The starting design is an antibody Fv that sits across a helix and an adjoining loop of immunity protein 8 from a Chryseobacterium polymorphic toxin system. All structures and outcomes here are computed, and none has been measured.

Target: MALPKKTSKIITVNNIKYSWMASGNDDIIYLIICLKESPGQKLLASFNYVNIFENDIVEVQIIPSIVKQVIEYAINKGWNPYKKGKEFNIGTMNDLINYTT

Starting design: VH: EVKLEESGGGLVQPGGSMKLSCVASGFTSDVYIINWVRQSPEKGLEWVAEIPLLESKSVTYYAESVKGRFTISSDKSKRSVYLQMNNLRAEDTGIYFCSLLLNGFDYWGQGTLVTVSS VL: QAVVTQESALTTSPGETVTLTCRSSTGDEGVSHTYNWVQEKPDHLFTGLIGGNDERMPGVPARFSGSLIGDKAALTITGAQTDDEAIYFCALVNLYYLVFGGGTKLTVL

A model of the two together, with the target as the first chain:
Amino acid sequence: MALPKKTSKIITVNNIKYSWMASGNDDIIYLIICLKESPGQKLLASFNYVNIFENDIVEVQIIPSIVKQVIEYAINKGWNPYKKGKEFNIGTMNDLINYTT
Amino acid sequence: EVKLEESGGGLVQPGGSMKLSCVASGFTSDVYIINWVRQSPEKGLEWVAEIPLLESKSVTYYAESVKGRFTISSDKSKRSVYLQMNNLRAEDTGIYFCSLLLNGFDYWGQGTLVTVSS
Amino acid sequence: QAVVTQESALTTSPGETVTLTCRSSTGDEGVSHTYNWVQEKPDHLFTGLIGGNDERMPGVPARFSGSLIGDKAALTITGAQTDDEAIYFCALVNLYYLVFGGGTKLTVL
């Protein structure tokens, strides 16, 4: 199930192309990722809008460096982007992200 | 071939300290996850601590039983992970393994024995 | 924290197919999990077998396969060998931690 072209963006991680999009509600940003070509299982990650980072309050914005970190961590935790299946919800990732890049 | 080597185990008195080391090799990725896992006859396999080695910062996680006493750390230039264990108790006795989680696969070292006894 | 449950022991014979199972008590908060399988042989020699529920690790014999069956993870050994006598652990891989089962002692007679 490919992501909508008009609202999704492309990122290359380790020579593999992914489509990704972020959308939010009042409290939570959802990040959805899948392969660009022949997508299998989608990856879902969540972020609280506001996080404490290095003793400061930081408003989270989903940028390519965050998407790369989510992809790499999820693959190590067992997400397989090539296999068909139900959406893989990895959970809330605020504490795992390096926001300074 | 992926290889993990633990070291630093031994005999220590209750209340004492010990530092374990783990050296990982045989892979090229700069993003991987290291866990410390211990085995005892009483509790079987027990997860101790995790360090996800990301690009420039690592967040660490601990089992409740070791929080505040154990610290996991890394030196990525040496592909090494450490477990500093303080205020050791008899129930910390066990064989300590480092495990590498890479691309969903779990690789194990040979273990190092920690004995906490008077 | 989740609890991971495995059979304590199973017995099989050379050439037979045997399936080990693993179930977790994790609630359905919508967070996904994967299961890894690890073999322990004497003395405390741990070898990863299966990652990501069903992906065989490099070098692991083809007779080992992983799967999800209903709400359980499964390790199947097709054509068991005497050298497969070991303890097999299921590991639930979570975002924040790992949870191990108690292990299944497999006897091959």

Numbering runs sequentially along each chain. HC and LC mark the antibody's heavy and light chains, and unprefixed residues belong to the target. The HC loops gather around the helix from Glu72 to Lys77, with CDR-H2 also reaching Asp95 and Asn98. The LC shares Lys77 and covers the loop around Phe88 and Asn89. Each mutant is compared with the parent, the best design so far.

## HC Ile33Phe

Predicted affinity falls sharply with HC Ile33Phe. Both side chains rest against Tyr73, Asn76 and Lys77, but the mutant loses the salt bridge from HC Glu55 to Lys68 and the backbone hydrogen bond from HC Gly104 to Ile75. The larger ring may shift the antibody on the helix.

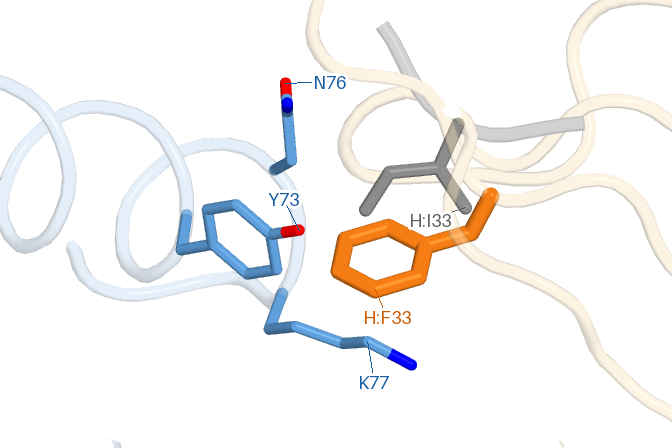
HC Ile33Phe, with the old side chain gray, the new one orange, and target Tyr73, Asn76 and Lys77 blue. Here and below, any dashes link polar atoms that lie close in one sampled model; only those that persist from model to model count as bonds in the text.

## HC Asn103Trp, LC Val31Asn

Together, HC Asn103Trp and LC Val31Asn are expected to hinder binding. The tryptophan retains the CDR-H3 contacts with Ile75 and Asn76, and LC position 31 stays peripheral. Neighboring HC Gly104, however, loses its backbone bond to Asn76, perhaps to accommodate the bulk.

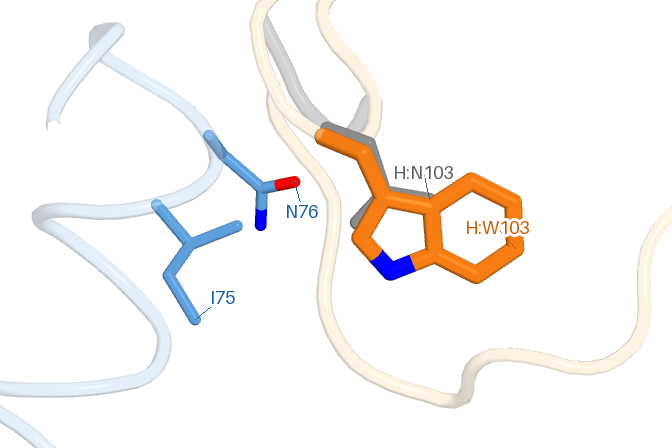
HC Asn103Trp beside Ile75 and Asn76.

## HC Asn103Ile, LC Leu95Trp

The mutant with HC Asn103Ile and LC Leu95Trp shows reduced binding in the model. The tryptophan adds Thr92 to leucine's contacts, but the isoleucine leaves Ile75. Hydrogen bonds from HC Val31, HC Ser56 and LC Glu55 also disappear, possibly outweighing the contacts gained.

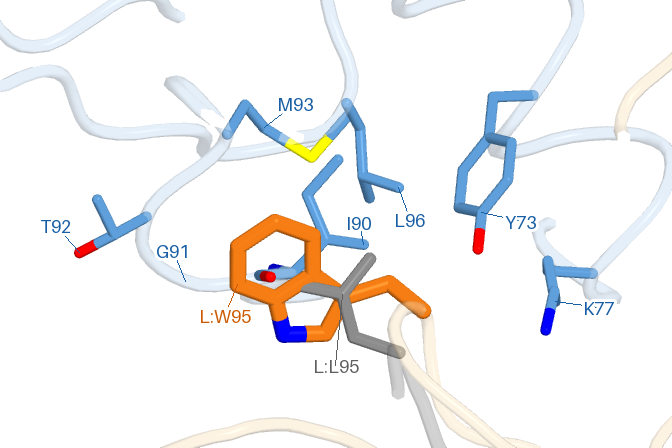
LC Leu95Trp among Tyr73, Ile90, Thr92 and Leu96.

## HC Asp106Ser

Predicted affinity improves with HC Asp106Ser, which is carried forward. Neither side chain makes lasting contact with the target, so contacts do not explain the gain. Removing a negative charge from CDR-H3 may act indirectly.

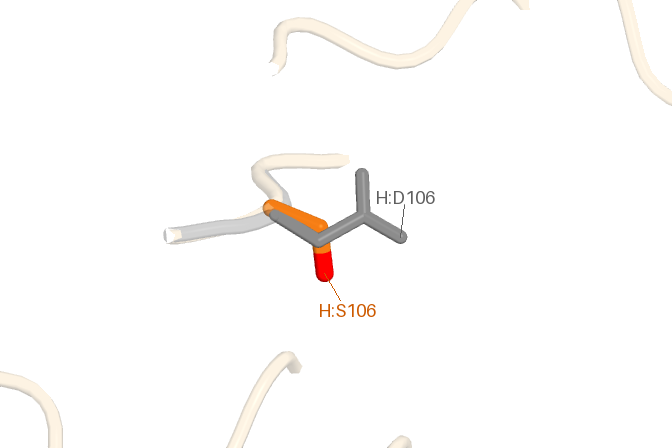
HC Asp106Ser, with no target residue near enough to draw.

## HC Ser56Lys, LC Leu95Ile

HC Ser56Lys with LC Leu95Ile is expected to benefit binding, and both enter the parent. HC position 56 trades a hydrogen bond to Gln69 for packing against Thr101. The isoleucine stops packing against Tyr73 but keeps its hydrophobic partners Ile90 and Leu96, and its backbone gains a bond to Lys77. Either replacement could be responsible.

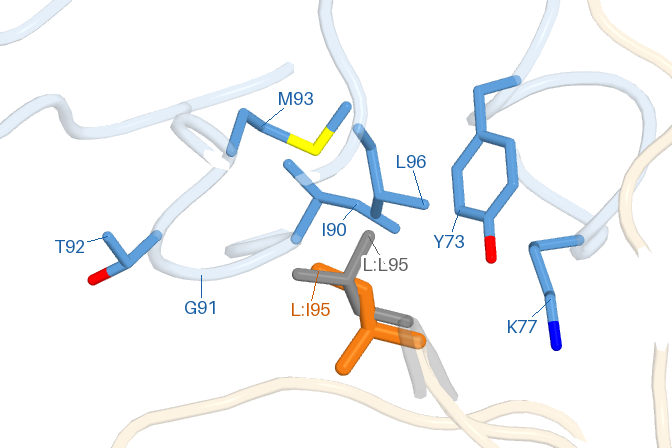
LC Leu95Ile among Tyr73, Lys77, Ile90 and Leu96.

## HC Tyr32Gln

The HC Tyr32Gln mutant shows weaker modelled binding. Both residues only graze Asn76, although the HC Glu55 salt bridge to Lys68 is lost. The aromatic ring may help by supporting the shape of CDR-H1.

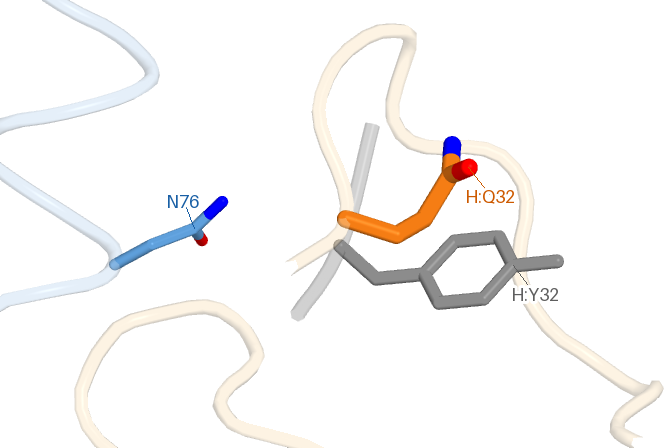
HC Tyr32Gln near Asn76.

## HC Asn103Tyr

Predicted affinity is essentially unaltered by HC Asn103Tyr, so the parent stays. Like asparagine, tyrosine lies against Ile75 and bonds to Asn76 through its backbone, an interaction that needs no particular side-chain group.

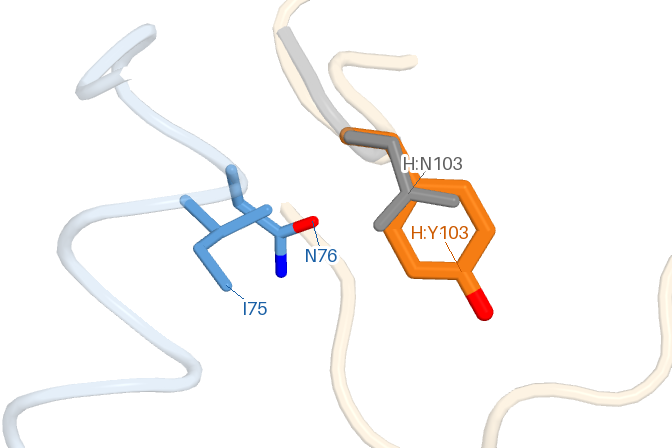
HC Asn103Tyr beside Ile75 and Asn76.

## LC Glu55Lys

LC Glu55Lys is expected to be roughly neutral for binding and is not kept. A hydrogen bond to Asn80 becomes simple packing, and CDR-H3 sheds some contact with the helix. Tolerance of the reversal suggests that charge matters little here.

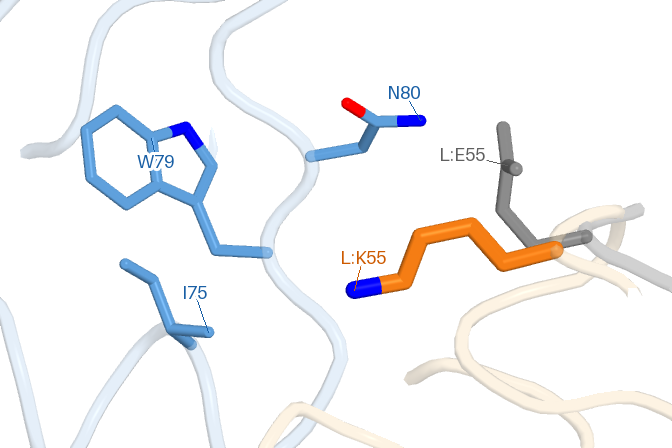
LC Glu55Lys near Ile75, Trp79 and Asn80.

## HC Lys57Arg, HC Asn103Gly, LC Val31Tyr

The mutant combining HC Lys57Arg, HC Asn103Gly and LC Val31Tyr shows little change in computed binding, and the parent stands. Arginine adds contact with Phe53 and tyrosine with Gly91, while glycine gives up Ile75. The Lys68 salt bridge and the bond from LC Gly30 to Asn89 also go, so gains and losses may cancel.

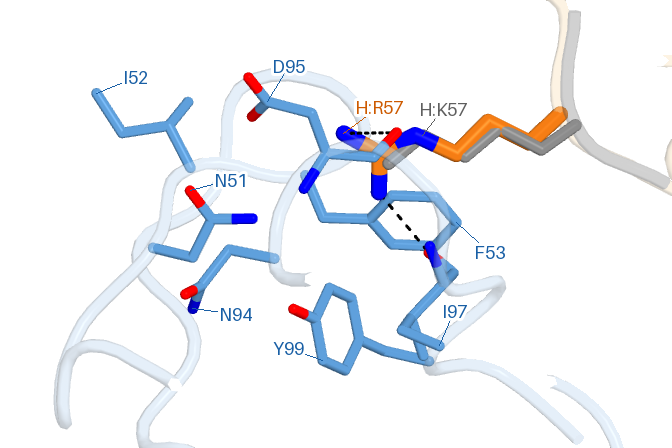
HC Lys57Arg near Phe53, Asp95 and Ile97.

## HC Glu50Trp, HC Lys56Tyr

Predicted affinity is severely compromised by HC Glu50Trp with HC Lys56Tyr. The rings add packing against Leu96 and Asn98, respectively, but the glutamate's salt bridge to Lys77 vanishes. Leaving that central lysine without its countercharge is the likeliest cause, though neither replacement is tested alone.

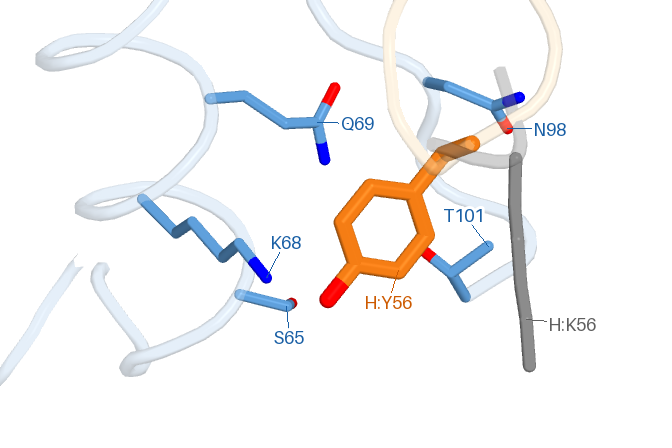
HC Lys56Tyr near Asn98 and Thr101, with the old binder laid onto the new pose.

## HC Val31Ser, HC Tyr32Asn, HC Asn103Thr

Combining HC Val31Ser, HC Tyr32Asn and HC Asn103Thr is expected to be highly detrimental to binding. Serine preserves valine's contacts with Glu72 and Asn76, and HC position 32 remains marginal. Threonine loses both the Ile75 packing and the backbone bond to Asn76. Removing HC Tyr32, already unfavorable in the glutamine mutant, may compound that loss.

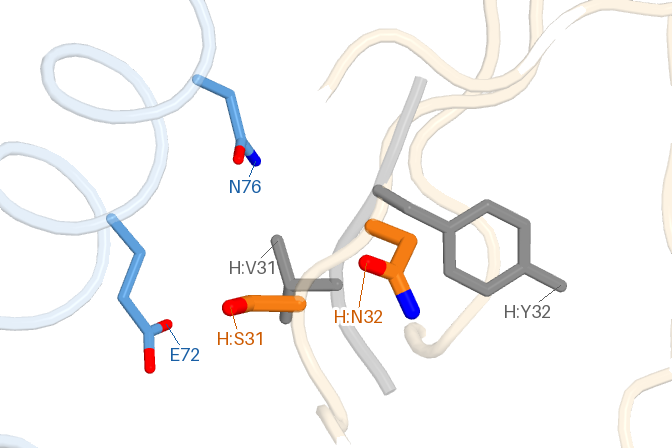
HC Val31Ser and HC Tyr32Asn near Glu72 and Asn76.

## HC Lys57Arg, LC Gly30Lys, LC Asp54Tyr

The mutant carrying HC Lys57Arg, LC Gly30Lys and LC Asp54Tyr shows improved predicted binding and becomes the parent. Arginine keeps lysine's bonds to the Asp95 and Ile97 backbones, adds others to Asn51 and the Ile52 and Asn94 backbones, and settles against Phe53 and Ile97. Its broad guanidinium group can donate hydrogen bonds in several directions, which suits this cluster of acceptors.

LC position 30 keeps its backbone bond to Asn89, while LC position 54 exchanges a salt bridge with Lys83 for packing. Arginine is a plausible contributor, but its earlier appearance in a neutral combination cautions against giving it sole credit.

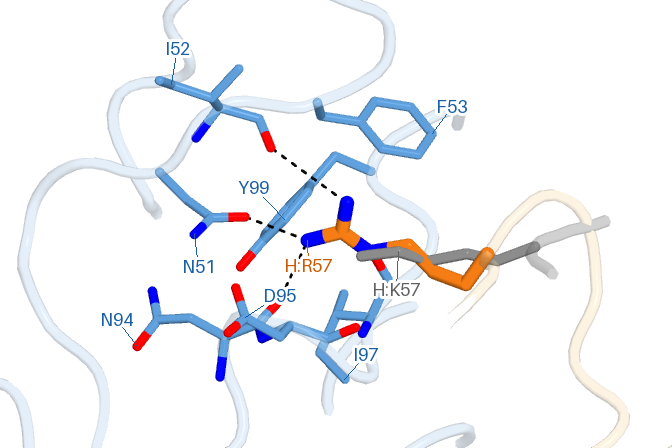
HC Lys57Arg among Asn51, Ile52, Phe53, Asn94, Asp95 and Ile97.

## HC Arg57Ser, LC Ser32Trp

Computed affinity drops steeply with HC Arg57Ser and LC Ser32Trp. The short serine loses arginine's whole network. Tryptophan gains packing against Lys77 and Gly78 but forfeits the hydroxyl's bond to Asn89, and LC Thr34 loses its own hold on Lys77 and Gly78. Both replacements may contribute.

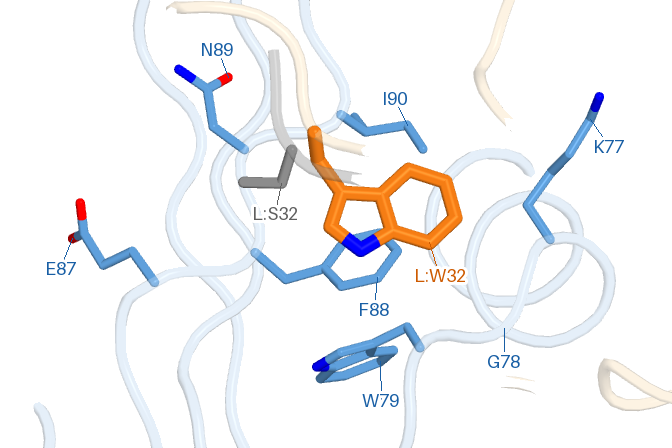
LC Ser32Trp beside Lys77, Gly78, Phe88 and Asn89.

## HC Glu55Gln

HC Glu55Gln is expected to weaken binding. Its backbone bond to Asn98 is lost, although HC Lys56 and HC Arg57 form such bonds instead. Glutamate has no salt bridge to the target in this parent, so the cost may reflect a rearrangement of CDR-H2.

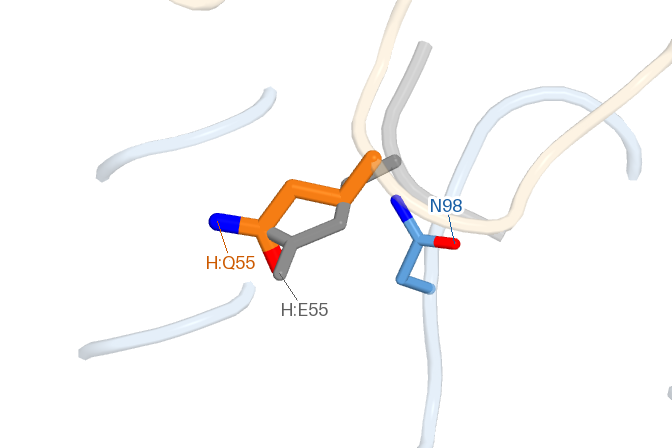
HC Glu55Gln near Asn98.

## HC Leu53Asn, HC Arg57Lys

The mutant with HC Leu53Asn and HC Arg57Lys shows greatly reduced binding in the model. Lysine merely brushes the loop that arginine gripped, and HC Pro52 leaves Leu96. HC position 53 has no stable target contact either way. Since lysine bonded to this loop in earlier parents, losing the leucine may also unsettle CDR-H2.

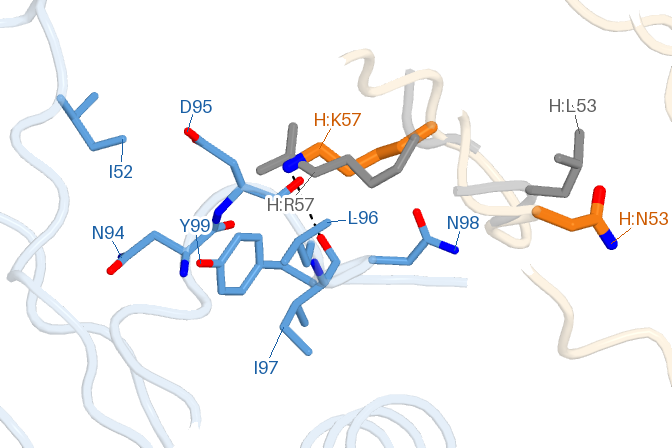
HC Arg57Lys and HC Leu53Asn, with Asn94, Asp95, Leu96 and Ile97.

## The resulting design

The best design carries HC Ser56Lys, HC Lys57Arg, HC Asp106Ser, LC Gly30Lys, LC Asp54Tyr and LC Leu95Ile. It is predicted to bind far better than the starting design, with a confidently modelled interface.

Final design: VH: EVKLEESGGGLVQPGGSMKLSCVASGFTSDVYIINWVRQSPEKGLEWVAEIPLLEKRSVTYYAESVKGRFTISSDKSKRSVYLQMNNLRAEDTGIYFCSLLLNGFSYWGQGTLVTVSS VL: QAVVTQESALTTSPGETVTLTCRSSTGDEKVSHTYNWVQEKPDHLFTGLIGGNYERMPGVPARFSGSLIGDKAALTITGAQTDDEAIYFCALVNIYYLVFGGGTKLTVL

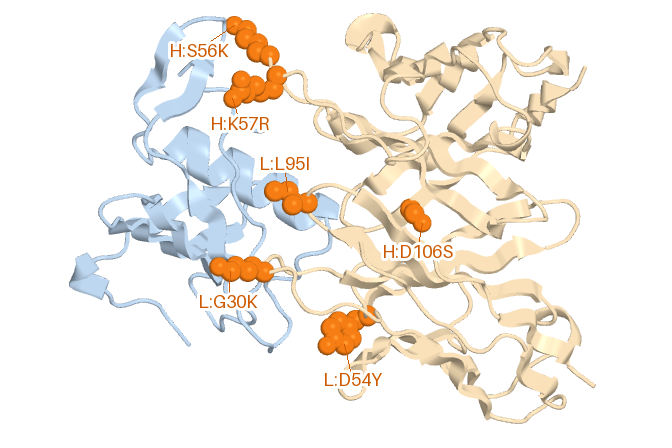
The final complex, with the target pale blue, the binder pale orange and the changed side chains as orange spheres.

At the helix, the predictions favor an acidic HC residue 50 opposite Lys77, isoleucine over phenylalanine at HC 33, and a CDR-H3 backbone that bonds to Ile75 and Asn76. Along the target's loops, they favor designs with arginine at HC 57, a small hydrogen-bonding side chain at LC 32, and a compact hydrophobic one at LC 95 against Ile90 and Leu96.

Around these contacts, they prefer serine to aspartate at HC 106 and support keeping HC Tyr32, HC Glu55 and probably HC Leu53. Tyrosine at HC 103 and lysine at LC 55 are tolerated. Above all, the predictions discourage adding bulk at the expense of the Lys77 salt bridge or the hydrogen bonds to the target's backbone.